Interviewer: The target is penicillinase repressor, with this sequence: MDQPNQNELEVLRLLWNRSSQKPGEIQDAFGWDIDNGTLRSVLVGMVERGLLTRKRNGRAYLYAPKVKRETQLRQTVRRLAEVFTGGSTGQLLMELAEKERLTPEELKQLKKIARGES

The starting nanobody, numbered sequentially along its chain, is: EVQLVESGGGLVQAGGSLRLSCAASGFSFGNYRMDWYRQAPGKQRVVVASINRYGNIKYSNSVKGRFTISRDNAKNTVYLQMNSLKPEDTAVYYCAARLYIYGVLLLEYWGQGTQVTVSS

Designer: Every structure and effect described here comes from computational prediction rather than measurement.

Interviewer: How does changing the binder's Arg33 to Tyr alter the interaction?

Designer: The predicted interaction is enhanced, and this variant becomes the working design. Arg33, in CDR1, only grazes the target's Gln6, Gly31 and Trp32, and Tyr makes no lasting contact. The binder's Tyr37 also stops resting against target Arg13, so the contacts don't explain the gain.

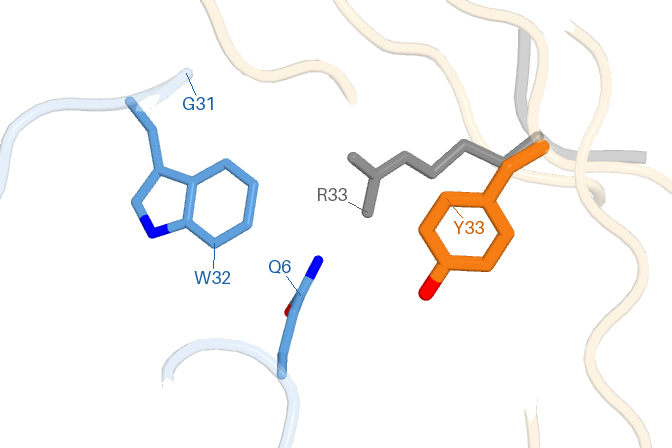
Arg33 to Tyr, with the old side chain gray, the new one orange, and target Gln6, Gly31 and Trp32 blue. In every panel, a dashed line is a polar contact in that particular model; the description keeps to bonds found in a majority of the models.

Interviewer: Do Ser28 to Asp, Tyr32 to Val, Tyr59 to Arg and Val104 to Ile together improve or spoil binding?

Designer: They are predicted to spoil it badly, leaving no reliable pose. In the working design, Ser28 and Tyr32 hydrogen-bond to target Glu106, Val104 lies against target Thr76 and Leu80, and Tyr59 has no stable partner. Asp may repel Glu106, and Val lacks Tyr's hydroxyl, but neither effect is isolated.

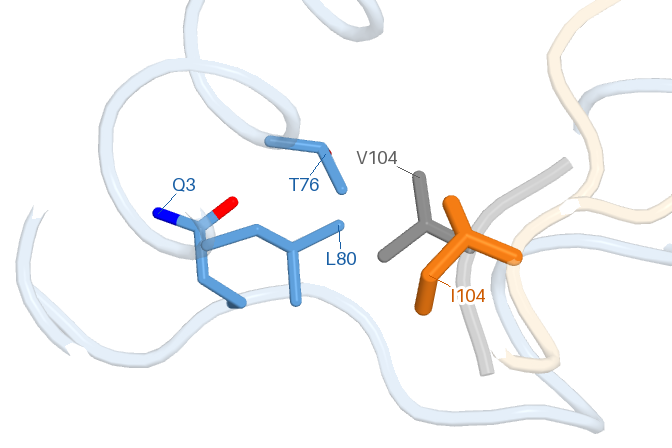
Val104 to Ile, with target Gln3, Thr76 and Leu80.

Interviewer: Are Met34 to Phe, Arg53 to Lys, Asn56 to Ser and Leu99 to Phe likely to make the binder stickier?

Designer: No, predicted binding is about the same, so they aren't kept. Phe99 in CDR3 settles against target Glu100 and Leu102, where Leu only brushed Leu102, but CDR2 loses Arg53's salt bridge to Glu100. These changes may cancel. Positions 34 and 56 stay out of the interface.

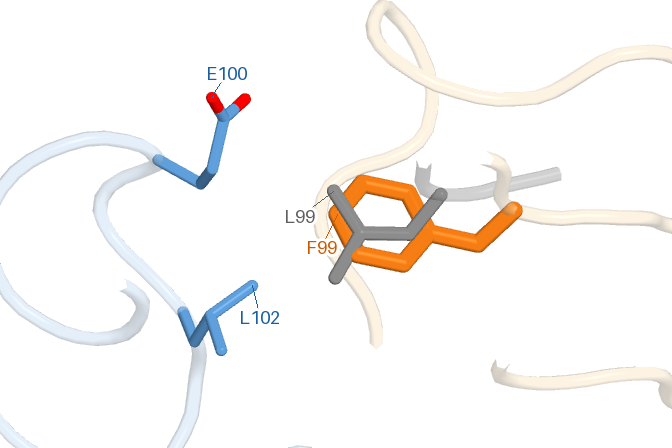
Leu99 to Phe, with target Glu100 and Leu102.

Interviewer: Tell me what Gly26 to Tyr, Tyr33 to Thr, Leu105 to Ala and Leu106 to Phe do to affinity.

Designer: They raise predicted affinity greatly, and all four enter the working design. Leu106 in CDR3 leaned on target Leu110. Phe reaches across a largely hydrophobic helical surface, the target's Leu73, Thr76, Val77, Leu80, Leu110 and Ile113, while its backbone hydrogen-bonds to target Arg69. The other three positions touch little or nothing. The binder's framework also gains contacts with target Arg18 and Asp28, though it loses a hydrogen bond to Arg13. No single mutation can take the credit.

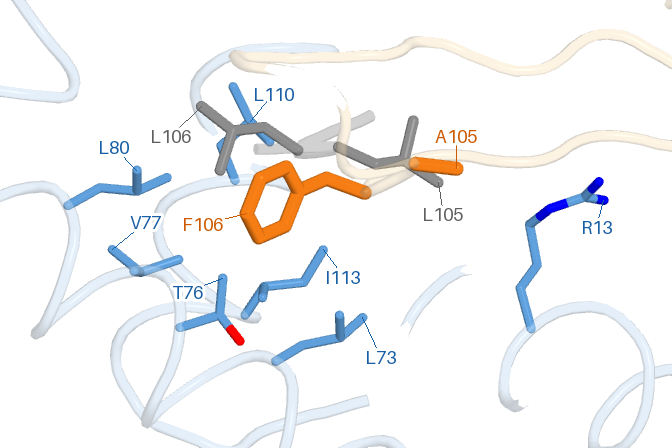
Leu106 to Phe and Leu105 to Ala, with target residues including Arg13, Leu73, Val77 and Leu110.

Interviewer: How does reverting Phe106 to Leu, on its own, alter the interaction?

Designer: It leaves the modelled interaction essentially unaltered, and Phe stays. Leu covers only target Val77 and Leu110, yet that appears sufficient. Phe's wider reach is therefore unlikely to explain the previous gain by itself.

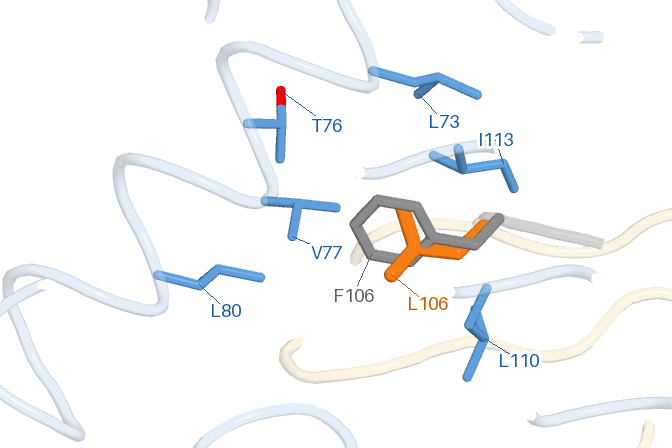
Phe106 to Leu, with target Leu73, Thr76, Val77, Leu80, Leu110 and Ile113.

Interviewer: Do Phe27 to Asn, Arg53 to His, Tyr100 to Trp and Phe106 to Gln tend to help or harm binding?

Designer: They harm predicted binding severely, and the binder can't be placed with confidence. In the working design, Phe27 rests on target Glu106, Arg53 pairs with target Glu100, and Tyr100 hydrogen-bonds to target Glu10. All are put at risk, and polar Gln probably suits the hydrophobic helices poorly.

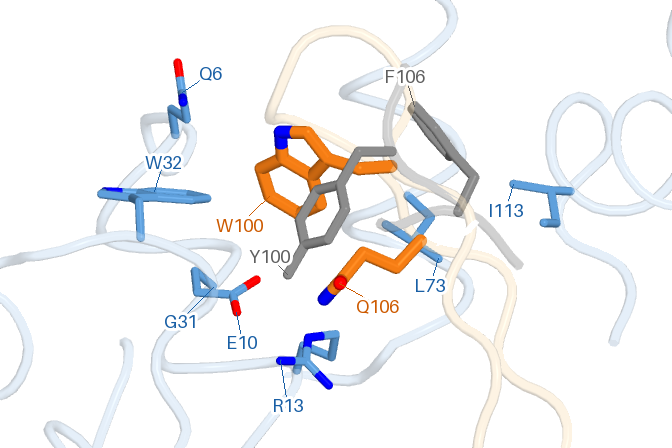
Phe106 to Gln and Tyr100 to Trp, laid onto the working design's pose, with target residues including Glu10, Trp32, Leu73 and Ile113.

Interviewer: Would Phe27 to Thr, Arg53 to Ala, Gly103 to Asp and Phe106 to Tyr make it stickier?

Designer: No, it is expected to be far less sticky. Tyr106 leaves the hydrophobic patch for the target's Leu9, Arg13, Trp16 and Arg69, perhaps because its hydroxyl is costly to bury. Asp103 meets target Gln6, but the salt bridge to target Glu100 disappears, as do the hydrogen bonds from the binder's Ser28 and Asn31. Thr27 only skims target Glu106.

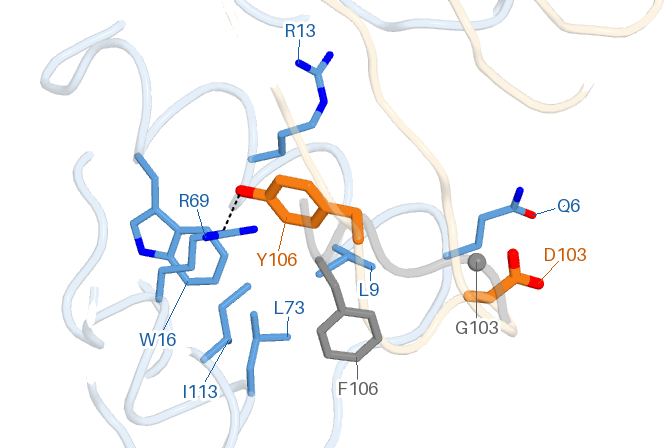
Phe106 to Tyr and Gly103 to Asp, with target residues including Gln6, Leu9, Arg13, Trp16 and Arg69.

Interviewer: What do Lys58 to Asn, Tyr100 to Trp, Gly103 to Asn and Phe106 to Trp do to affinity?

Designer: They lower predicted affinity sharply, with no trustworthy pose. Lys58 in CDR2 hydrogen-bonds to the target backbone at Gln27, Asp28 and Phe30, which Asn may be too short to reach. Three larger residues could also crowd CDR3, but the causes can't be separated.

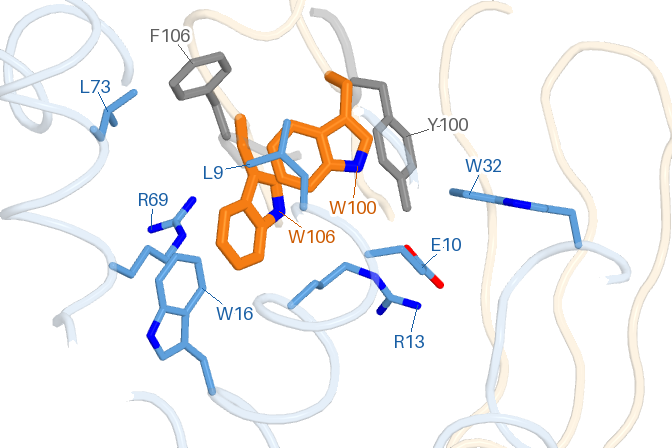
Phe106 to Trp and Tyr100 to Trp, with target residues including Glu10, Trp32, Arg69 and Leu73.

Interviewer: How does Tyr100 to Arg alone alter the interaction?

Designer: The predicted interaction is greatly diminished. Tyr100, in CDR3, hydrogen-bonds to target Glu10 and lies against both it and Trp32. Arg forms a salt bridge with Glu10, but the binder's Arg98 loses its own, and the new charge sits near target Arg13. This spot seems to suit an aromatic ring better than another positive charge.

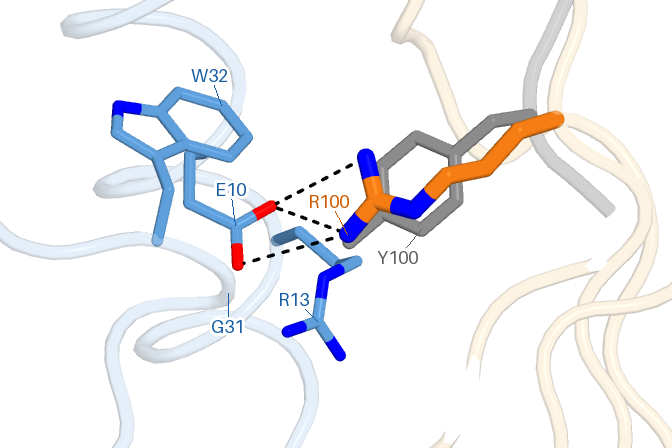
Tyr100 to Arg, with target Glu10, Arg13, Gly31 and Trp32.

Interviewer: Do Ser28 to Thr, Lys58 to Met, Tyr102 to Ser and Gly103 to Met improve or spoil binding?

Designer: They spoil computed binding badly, and no dependable pose emerges. Met cannot donate Lys58's hydrogen bonds, and Ser is probably too small to replace Tyr102 against the target's Leu80, Phe84 and Leu96. Either loss could contribute, as could the other two mutations.

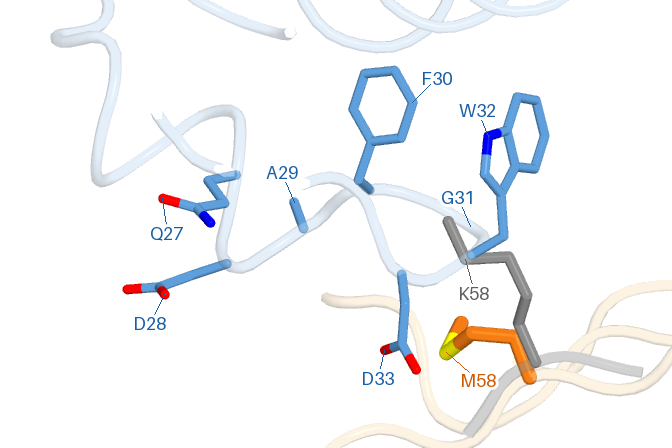
Lys58 to Met, with the target stretch from Gln27 through Asp33.

Interviewer: Is Lys58 to Trp by itself likely to make the binder stickier?

Designer: No, it is predicted to be much less sticky. Trp lies along target Phe30, Gly31 and Trp32 and hydrogen-bonds to the Gly31 backbone, but Lys's bonds are gone, along with framework contacts to target Arg18 and Asp28. A flexible chain ending in an ammonium group probably fits these backbone carbonyls better than a rigid ring.

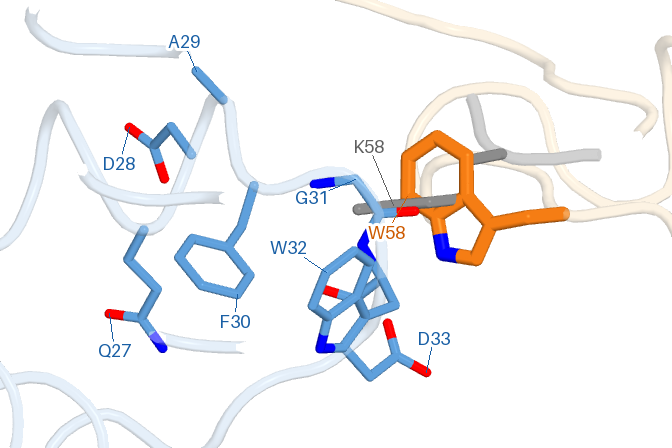
Lys58 to Trp, with the target stretch from Gln27 through Asp33.

Interviewer: Tell me what Phe27 to Tyr, Asn31 to Tyr, Gly103 to Glu and Tyr109 to Asp do to affinity.

Designer: They lower modelled affinity steeply and leave the pose uncertain. Asn31 in CDR1 hydrogen-bonds to the backbone of target Glu100, which bulky Tyr may disrupt. The binder's Gly103 and Tyr109 made only glancing contact, though acids there could disturb CDR3. No one mutation can be blamed.

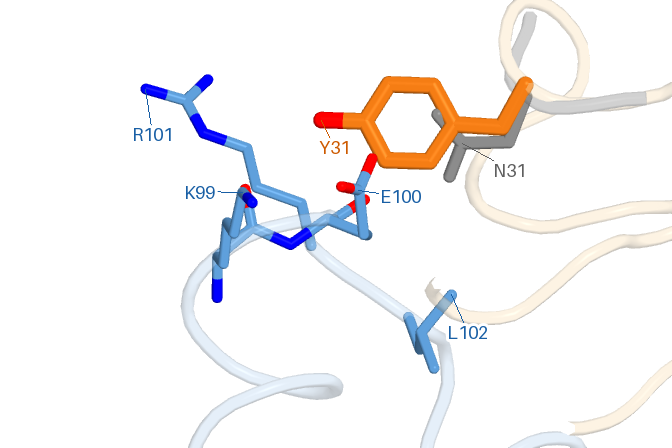
Asn31 to Tyr, laid onto the working design's pose, with target Lys99, Glu100, Arg101 and Leu102.

Interviewer: How do Arg98 to Phe, Tyr102 to Arg, Ala105 to Leu and Phe106 to Leu alter the interaction?

Designer: The predicted interaction is greatly diminished, without a credible pose. Phe cannot keep Arg98's salt bridge to target Glu10, and Arg102 brings a charge to where Tyr met hydrophobic side chains. Leu106 is tolerated alone, which points toward the other mutations or the combination.

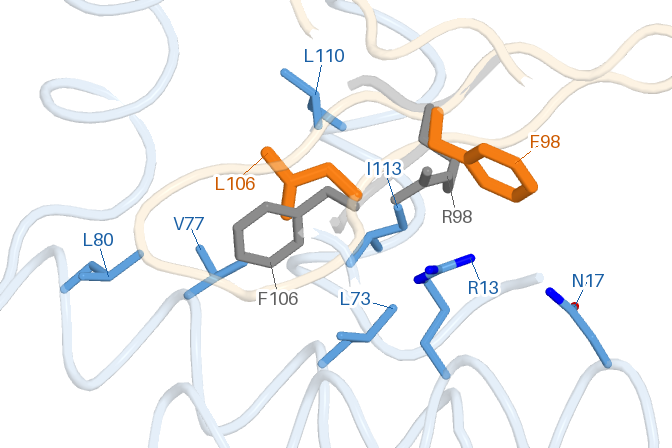
Phe106 to Leu and Arg98 to Phe, laid onto the working design's pose, with target residues including Arg13, Asn17, Val77 and Leu110.

Interviewer: Does Tyr100 to Thr tend to improve or spoil binding?

Designer: It tends to spoil it in the prediction. Thr keeps a hydroxyl but holds neither Glu10 nor Trp32 of the target, presumably because it is too short. Together with the Arg variant, this suggests that Tyr offers a useful combination of reach, ring surface and an uncharged hydrogen-bond donor.

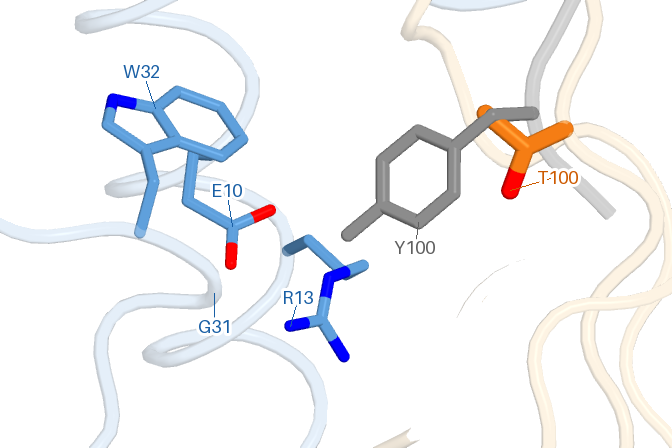
Tyr100 to Thr, with target Glu10, Arg13, Gly31 and Trp32.

Interviewer: Are Thr33 to Arg, Arg53 to Lys, Arg98 to Phe and Phe106 to Leu likely to make it stickier?

Designer: No, it is expected to be less sticky. Arg33 takes over the salt bridge to target Glu10 but sits near the like charge of target Arg13, on which Phe98 still rests. Lys53 hardly reaches target Glu100, Leu106 covers less surface, and the binder's Glu108 loses its salt bridge to Arg13. The lost charge pairs may outweigh the new one.

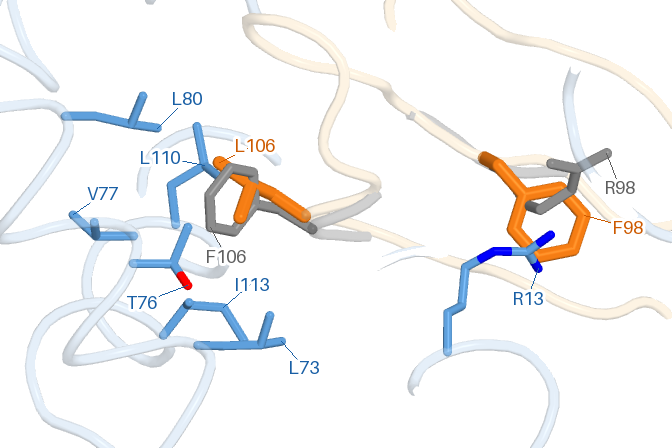
Phe106 to Leu and Arg98 to Phe, with target residues including Arg13, Leu73, Val77 and Leu110.

Interviewer: What does Asn31 to His do to affinity?

Designer: It leaves predicted affinity about unchanged, so Asn stays. His keeps the bond to target Glu100's backbone and adds packing and a bond to its side chain. Meanwhile the binder's Ser28 loses its hydrogen bonds to target Glu106, which may offset the gain.

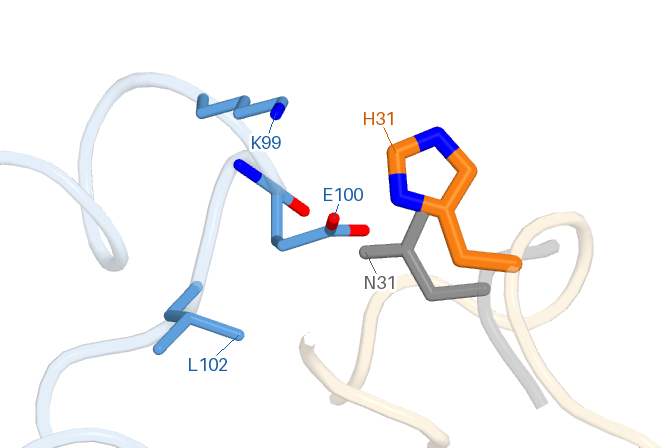
Asn31 to His, with target Lys99, Glu100 and Leu102.

Interviewer: Which design comes out best overall?

Designer: The working design carrying Gly26 to Tyr, Arg33 to Thr, Leu105 to Ala and Leu106 to Phe. It is predicted to bind far better than the start, with a confidently modelled interface. Its sequence is: EVQLVESGGGLVQAGGSLRLSCAASYFSFGNYTMDWYRQAPGKQRVVVASINRYGNIKYSNSVKGRFTISRDNAKNTVYLQMNSLKPEDTAVYYCAARLYIYGVAFLEYWGQGTQVTVSS

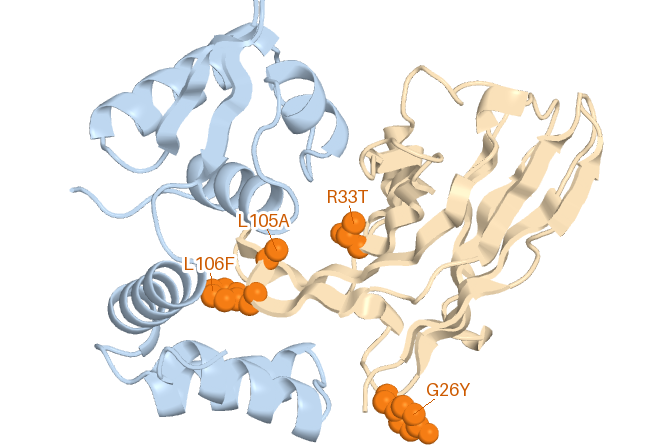
The whole final complex, with the target pale blue, the binder pale orange, and side chains that differ from the start as orange spheres.

Interviewer: What does this target want from a binder?

Designer: The predictions favor a hydrophobic CDR3 face against the target's helices: Ile101, Tyr102, Val104, Leu107 and either Phe or Leu at 106. Single mutations give the clearest support for Tyr100, spanning target Glu10 and Trp32, and Lys58, bonding to the target backbone around Asp28.

Around these, they favor complementary charges: Arg53 with target Glu100, Arg98 with target Glu10, and Glu108 with target Arg13. CDR1 holds target Glu106 through Phe27's ring and hydrogen bonds from Ser28 and Tyr32, and a neutral residue is preferred to Arg at 33. Apart from that last preference, these rest on modelled contacts and combined mutations, so they are less certain.

The predictions argue against Arg or Thr at binder position 100 and Trp at 58. More tentatively, they disfavor Gln, Tyr or Trp at 106, Ser or Arg at 102, and replacing Gly103.